The target is a DUF4376 domain-containing protein, and the binder is a 67-residue miniprotein.

Target sequence: MYYLIKNDTLVDQSEIESDLLLISENGMFITDSWPPTGKKFENGNWREKTISEKTEDGEISLENRRLILKTEILNFLSMKLEQGVQFHGFNFQAREEDLIRMSLAIKKIELGGSWSGFWRDSVNQWRELTSEQLNELALTAGNFWETCFRKSRTLIDELPSKNKTQLANYNIQAAWDAIN

Starting binder sequence: RSEAIKAAAAALLALLRPDLESLRRRSRSSSSSSSEDRRRSSRSIRILEFLARIAERILERYDWDDE

The structures here, and every statement about binding, come from computation and not from experiment; they are best read as reasonable guesses by a structure prediction model.

### Asp65Val

Swapping in Asp65Val is predicted to leave the binder an equally good binder of the target. The incumbent, here the starting design, stays in place. Binder residue 65 lies near the end of the second helix, where Asp65 only grazes target Leu74. Val65 makes no lasting contact with the target at all. Exchanging a charge for a small greasy side chain probably matters little here because the position contributes so little to begin with.

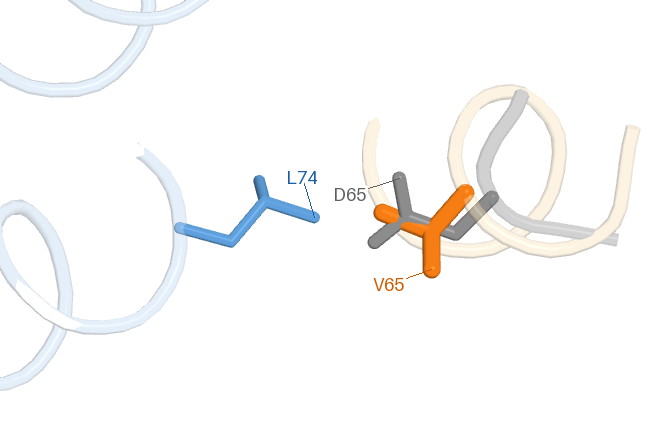
Asp65Val in close-up, with the old side chain in gray, the new one in orange and target Leu74 in blue. Each close-up shows one of several predicted models, with close polar atoms joined by dashes; the description keeps to bonds found in a majority of the models.

### Ala9Tyr

Flag on Ala9Tyr: possible affinity loss, and a large one by prediction. The incumbent is kept. Ala9 sits on the first helix, its small methyl group just reaching target Ile100. With tyrosine there, the model can no longer place the residue reliably against the target. The likeliest reason is size: a bulky aromatic ring has to fit where a methyl group sat, close to the target surface.

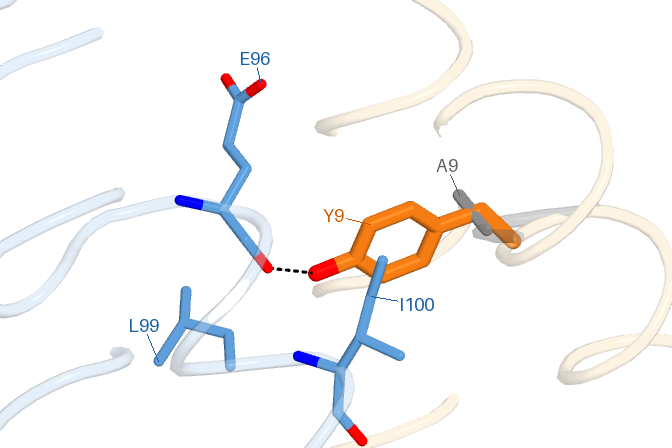
Ala9Tyr in close-up, with target residues Glu96, Leu99 and Ile100.

### Leu12Ala

In silico, the Leu12Ala variant's affinity is on par with the incumbent's, so the incumbent does not change. Leu12, one helical turn beyond Ala9, rests against target Ile100 and Ser103. Ala12 is too short to keep either contact steadily. Elsewhere, binder Leu16 gains a contact with target Lys107, while Trp64 loses one with Ile156. The new Leu16 contact may help offset what is given up at position 12.

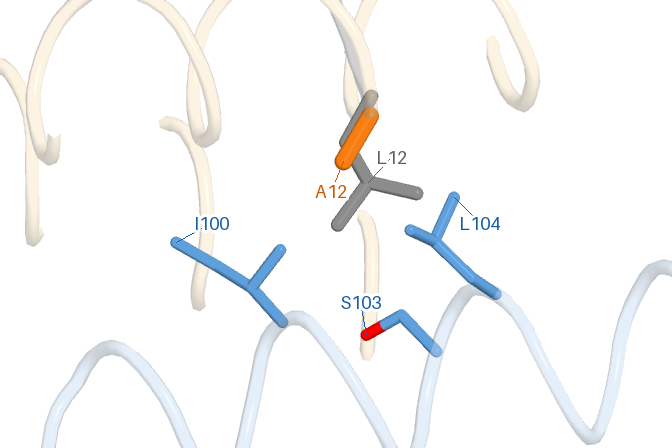
Leu12Ala in close-up, with target residues Ile100, Ser103 and Leu104.

### Arg61Lys

Arg61Lys on the binder: predicted binding is up vs. the incumbent, and this variant becomes the new incumbent. Arg61, late in the second helix, forms a salt bridge with target Glu96 and lies against Phe149. Lys61 keeps both and adds contact with Trp145. Leu16 also touches Lys107, although binder Arg1 now comes close to the like-charged Arg95. A plausible reading is that lysine preserves the needed positive charge while its slimmer chain sits well beside the aromatic residues.

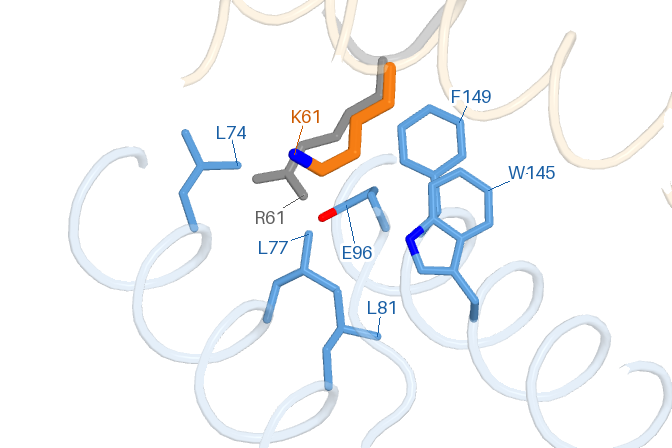
Arg61Lys in close-up, with target residues that include Leu74, Leu77, Glu96, Trp145 and Phe149.

### Leu16Ala/Phe50Tyr

A change is made to the binder: Leu16Ala/Phe50Tyr. The predicted outcome for binding is a steep decline, and the incumbent stands. Leu16, on the first helix, covers target Lys107; Phe50, on the second, lies against Leu139, Gly142 and Asn143. Neither replacement is placed with any confidence. Alanine removes greasy surface and tyrosine adds a polar hydroxyl, either of which could hurt, but the pair was tried together and the blame cannot be divided.

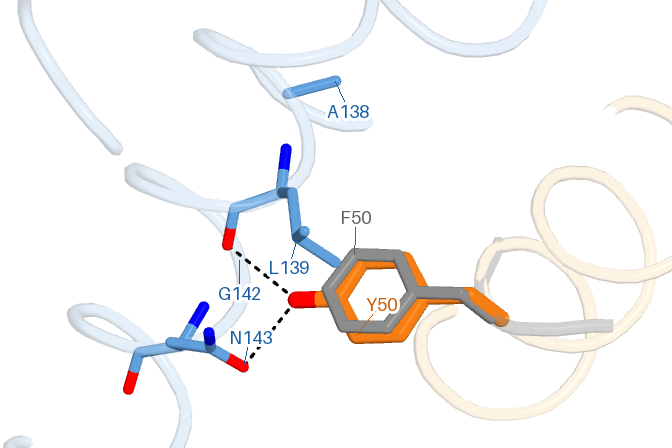
Phe50Tyr in close-up, with target residues Ala138, Leu139, Gly142 and Asn143.

### Ile54Tyr

Swapping in Ile54Tyr is predicted to leave a much weaker binder of the target, and the incumbent remains. Ile54 is in the middle of the second helix, in contact with target Leu99, Gly142 and Glu146. Once it becomes tyrosine, the model finds no dependable position for it. The probable cause is bulk: isoleucine is compact and nonpolar, whereas the larger, partly polar tyrosine seems not to be accommodated in the same spot.

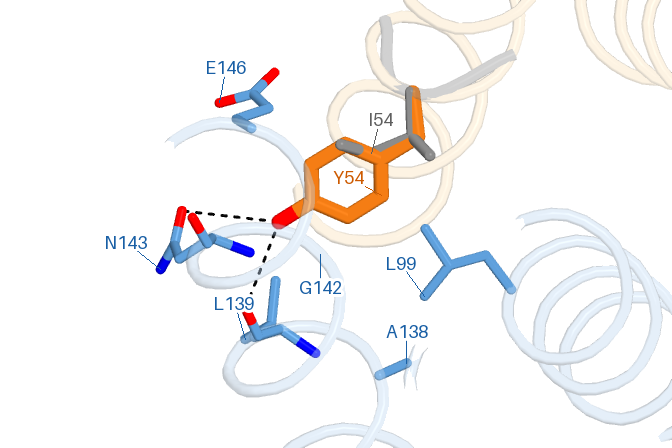
Ile54Tyr in close-up, with target residues Leu99, Ala138, Leu139, Gly142, Asn143 and Glu146.

### Leu51Ala/Lys61Arg/Tyr62Arg

Flag on Leu51Ala/Lys61Arg/Tyr62Arg: possible affinity loss, predicted to be severe. The incumbent holds. All three positions are on the second helix. Leu51 touches target Ser103 and Ile106, Lys61 pairs with Glu96 beside Trp145 and Phe149, and Tyr62 also lies on Glu96. None of the new side chains is placed reliably. Losing greasy surface at 51 and an aromatic ring at 62 may both contribute, but the mutations are not separated here.

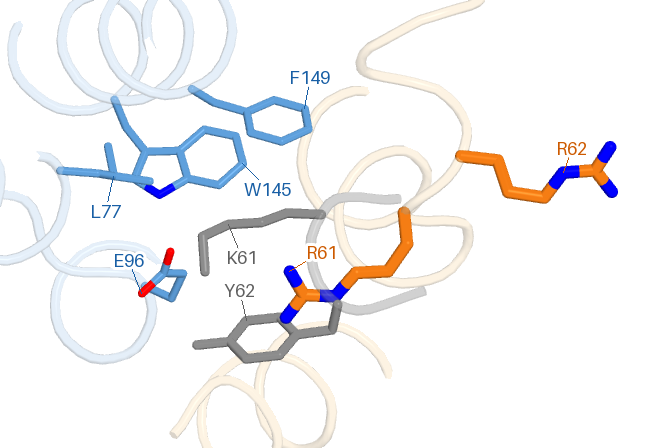
Lys61Arg and Tyr62Arg, laid onto the earlier design's pose, with target residues Leu77, Glu96, Trp145 and Phe149.

### Phe50Asn

In silico, the Phe50Asn variant's affinity is on par with the incumbent's, which therefore stays. Phe50 covers target Leu139, Gly142 and Asn143, yet Asn50 does little more than brush Leu139. Other contacts shift: Asp19 reaches Leu111, Leu48 reaches Lys107, and Ile47 trades Leu139 for Asn135, while Trp64 lets go of Leu74. These gains perhaps compensate for the missing ring. The result also suggests that a phenylalanine at 50 is not strictly required.

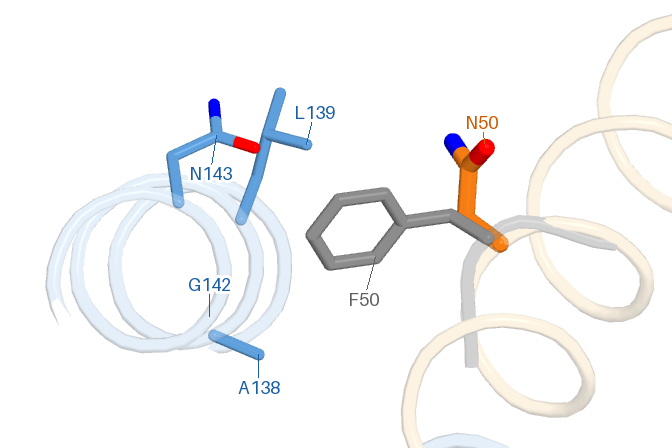
Phe50Asn in close-up, with target residues Ala138, Leu139, Gly142 and Asn143.

### Ser44Lys

Ser44Lys on the binder: predicted binding is flat vs. the incumbent, and nothing is carried forward. Ser44, near the start of the second helix, hydrogen-bonds to target Glu110. Lys44 still lies against Glu110, but the hydrogen bond is gone and no salt bridge is modelled in its place. Leu16 also loses its contact with Lys107. A positive charge should suit Glu110 in principle; here it seems only to break even.

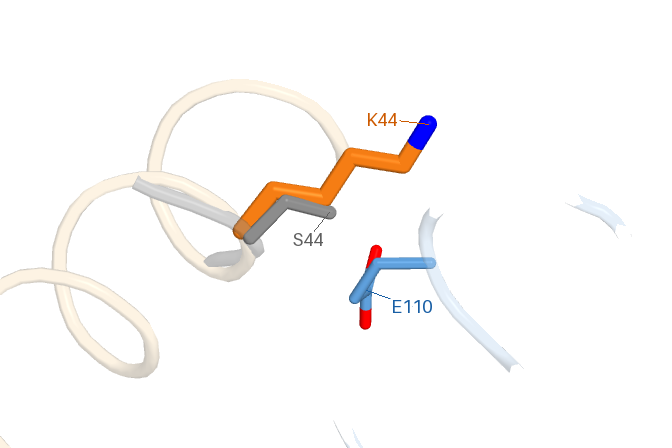
Ser44Lys in close-up, with target residue Glu110.

### Ala9Ser/Leu12Ile/Ile47Val

A change is made to the binder: Ala9Ser/Leu12Ile/Ile47Val. The predicted outcome for binding is a decline, so the incumbent stays. Ser9 grazes target Ile100 just as Ala9 did. Ile12 keeps Ile100 and Leu104 but gives up Ser103. On the second helix, Val47 holds Ile106 and Leu139 and adds Asn135. Farther away, Ile54 loses Leu99 and Trp64 loses Leu74. Those distant losses may matter, but the local contacts barely account for the result, and no single mutation can be blamed.

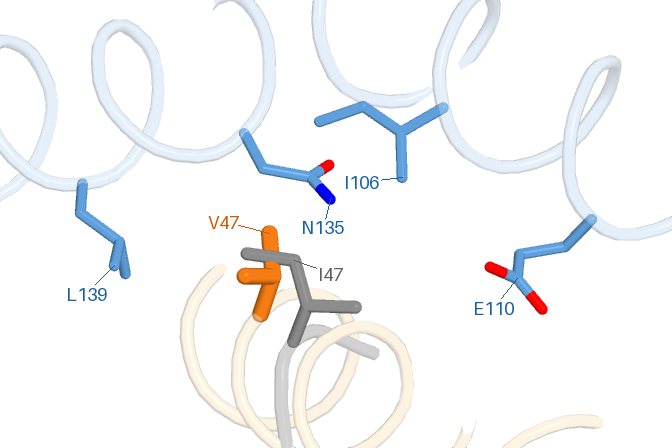
Ile47Val in close-up, with target residues Ile106, Glu110, Asn135 and Leu139.

### Lys61Leu

Swapping in Lys61Leu is predicted to leave a far weaker binder of the target, and the incumbent is retained. Lys61 makes a salt bridge with target Glu96 and lies along Trp145 and Phe149. Leu61 is not placed with confidence. Since leucine is greasy enough for the aromatic neighbors but carries no charge, the likely fault is that Glu96 is left without its partner.

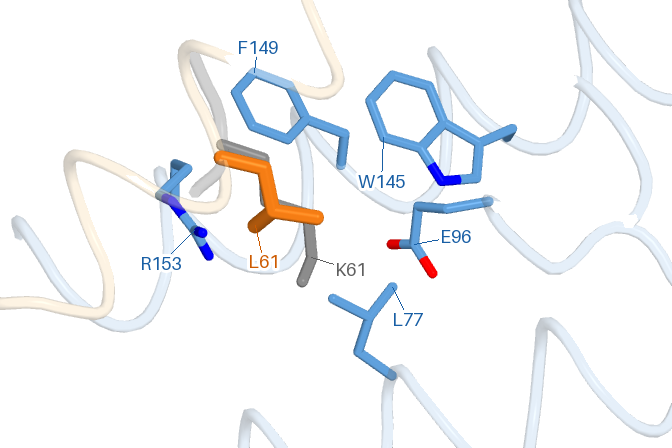
Lys61Leu in close-up, with target residues Leu77, Glu96, Trp145, Phe149 and Arg153.

### Leu48Met/Leu51Val/Trp64Leu

Flag on Leu48Met/Leu51Val/Trp64Leu: possible affinity gain, and the variant becomes the incumbent. All three sit on the second helix. Leu48 only skims target Glu110, whereas Met48 covers both Lys107 and Glu110. Val51 keeps Ser103 but drops Ile106. Leu64 keeps Phe149 and Arg153 but drops Leu74 and Ile156. Asp19 and Leu23 now reach Leu111, and Ile47 reaches Asn135. The added contacts may outweigh those trimmed away, though the share of each mutation is unknown.

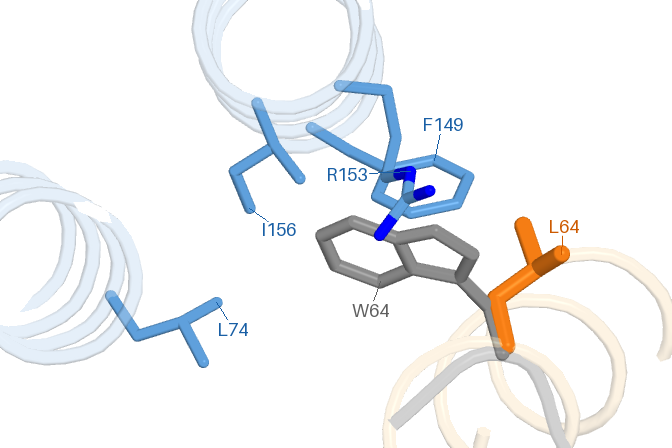
Trp64Leu in close-up, with target residues Leu74, Phe149, Arg153 and Ile156.

### Arg1Ser/Ala9Gly

In silico, the Arg1Ser/Ala9Gly variant's affinity declines sharply relative to the incumbent, which stays. Arg1, in the loop before the first helix, has a salt bridge with target Glu97 despite lying near the like-charged Arg95. Ser1 makes no steady contact. Gly9 still grazes Ile100, as Ala9 did. Ile5, Leu12 and Asp19 each lose a contact as well. Loss of the charge pair is a reasonable suspect, but glycine also tends to loosen a helix, and the two effects are not isolated.

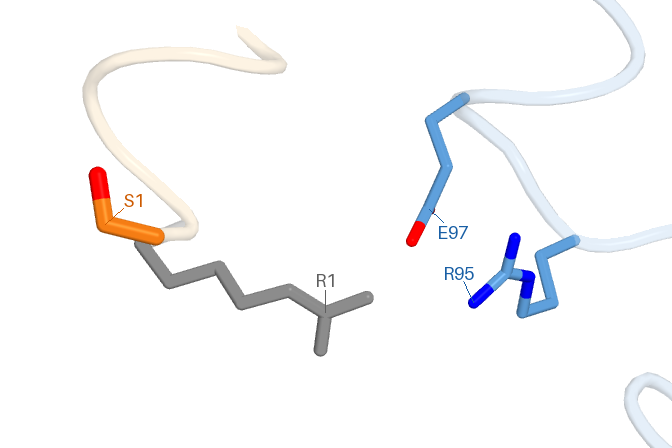
Arg1Ser in close-up, with target residues Arg95 and Glu97.

### Leu15Glu/Met48Leu

Leu15Glu/Met48Leu on the binder: predicted binding is up vs. the incumbent, and this variant takes its place. Leu15, on the first helix, lies against target Lys107; Glu15 does the same and adds a salt bridge. Leu48 keeps the contacts Met48 had with Lys107 and Glu110. Ser44 now lies against Glu110, the backbone of Glu67 hydrogen-bonds to Lys70, and Leu12 loses Ile100. The new charge pair is the most visible gain, although the two mutations were tested only together.

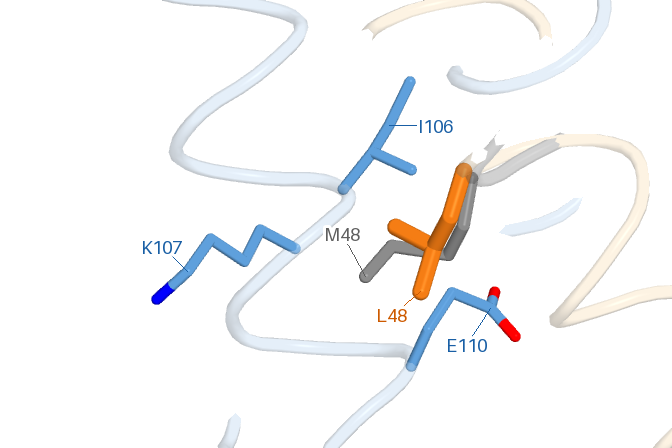
Met48Leu in close-up, with target residues Ile106, Lys107 and Glu110.

### Leu16Ser/Glu60Ser

A change is made to the binder: Leu16Ser/Glu60Ser. The predicted outcome for binding is a decline, and the incumbent is kept. Leu16 covers target Lys107, which Ser16 scarcely reaches. Glu60, on the second helix, lies against Phe149, and Ser60 has no steady contact. Arg43 gains a salt bridge with Glu132, but Leu12, Glu15 and Asp19 each lose a packing contact. Shorter side chains at both sites probably cover less of the target, with the two contributions unresolved.

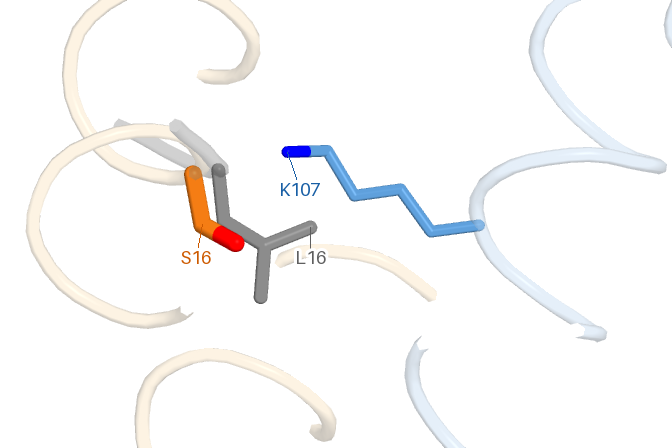
Leu16Ser in close-up, with target residue Lys107.

### What this target wants from a binder

The best design overall is the Leu15Glu/Met48Leu variant. It differs from the start by Leu15Glu, Leu51Val, Arg61Lys and Trp64Leu, and is predicted to bind far better.

Final binder sequence: RSEAIKAAAAALLAELRPDLESLRRRSRSSSSSSSEDRRRSSRSIRILEFVARIAERILEKYDLDDE

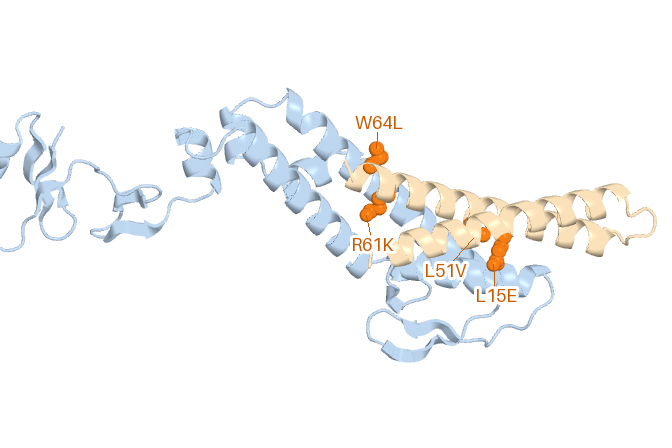
The whole final complex, with the target in pale blue, the binder in pale orange and the side chains that differ from the start as orange spheres.

The predictions favor two helices that combine greasy contacts with well-matched charges. Position 61 gives the clearest lesson: it wants a positive charge facing target Glu96, with lysine preferred to arginine in the single swap and leucine strongly disfavored. Position 54 favors compact isoleucine over tyrosine, and position 9 favors a small residue, again not tyrosine.

Acidic residues suit target Lys107: Asp19 pairs with it, and Glu15 arrives with a gain, though not alone. Arg1 opposite Glu97 and Leu16 over Lys107 look worth keeping, but each was changed only alongside another residue. Leucine at 48, valine at 51 and leucine at 64 are all compatible with the best design, without separate proof of benefit.

Some positions look tolerant. Leu12Ala, Ser44Lys, Phe50Asn and Asp65Val, each tried alone, are predicted to cost little, so a visible contact is not always an essential one. What the predictions advise against is bulk in tight places and the loss of charge opposite Glu96.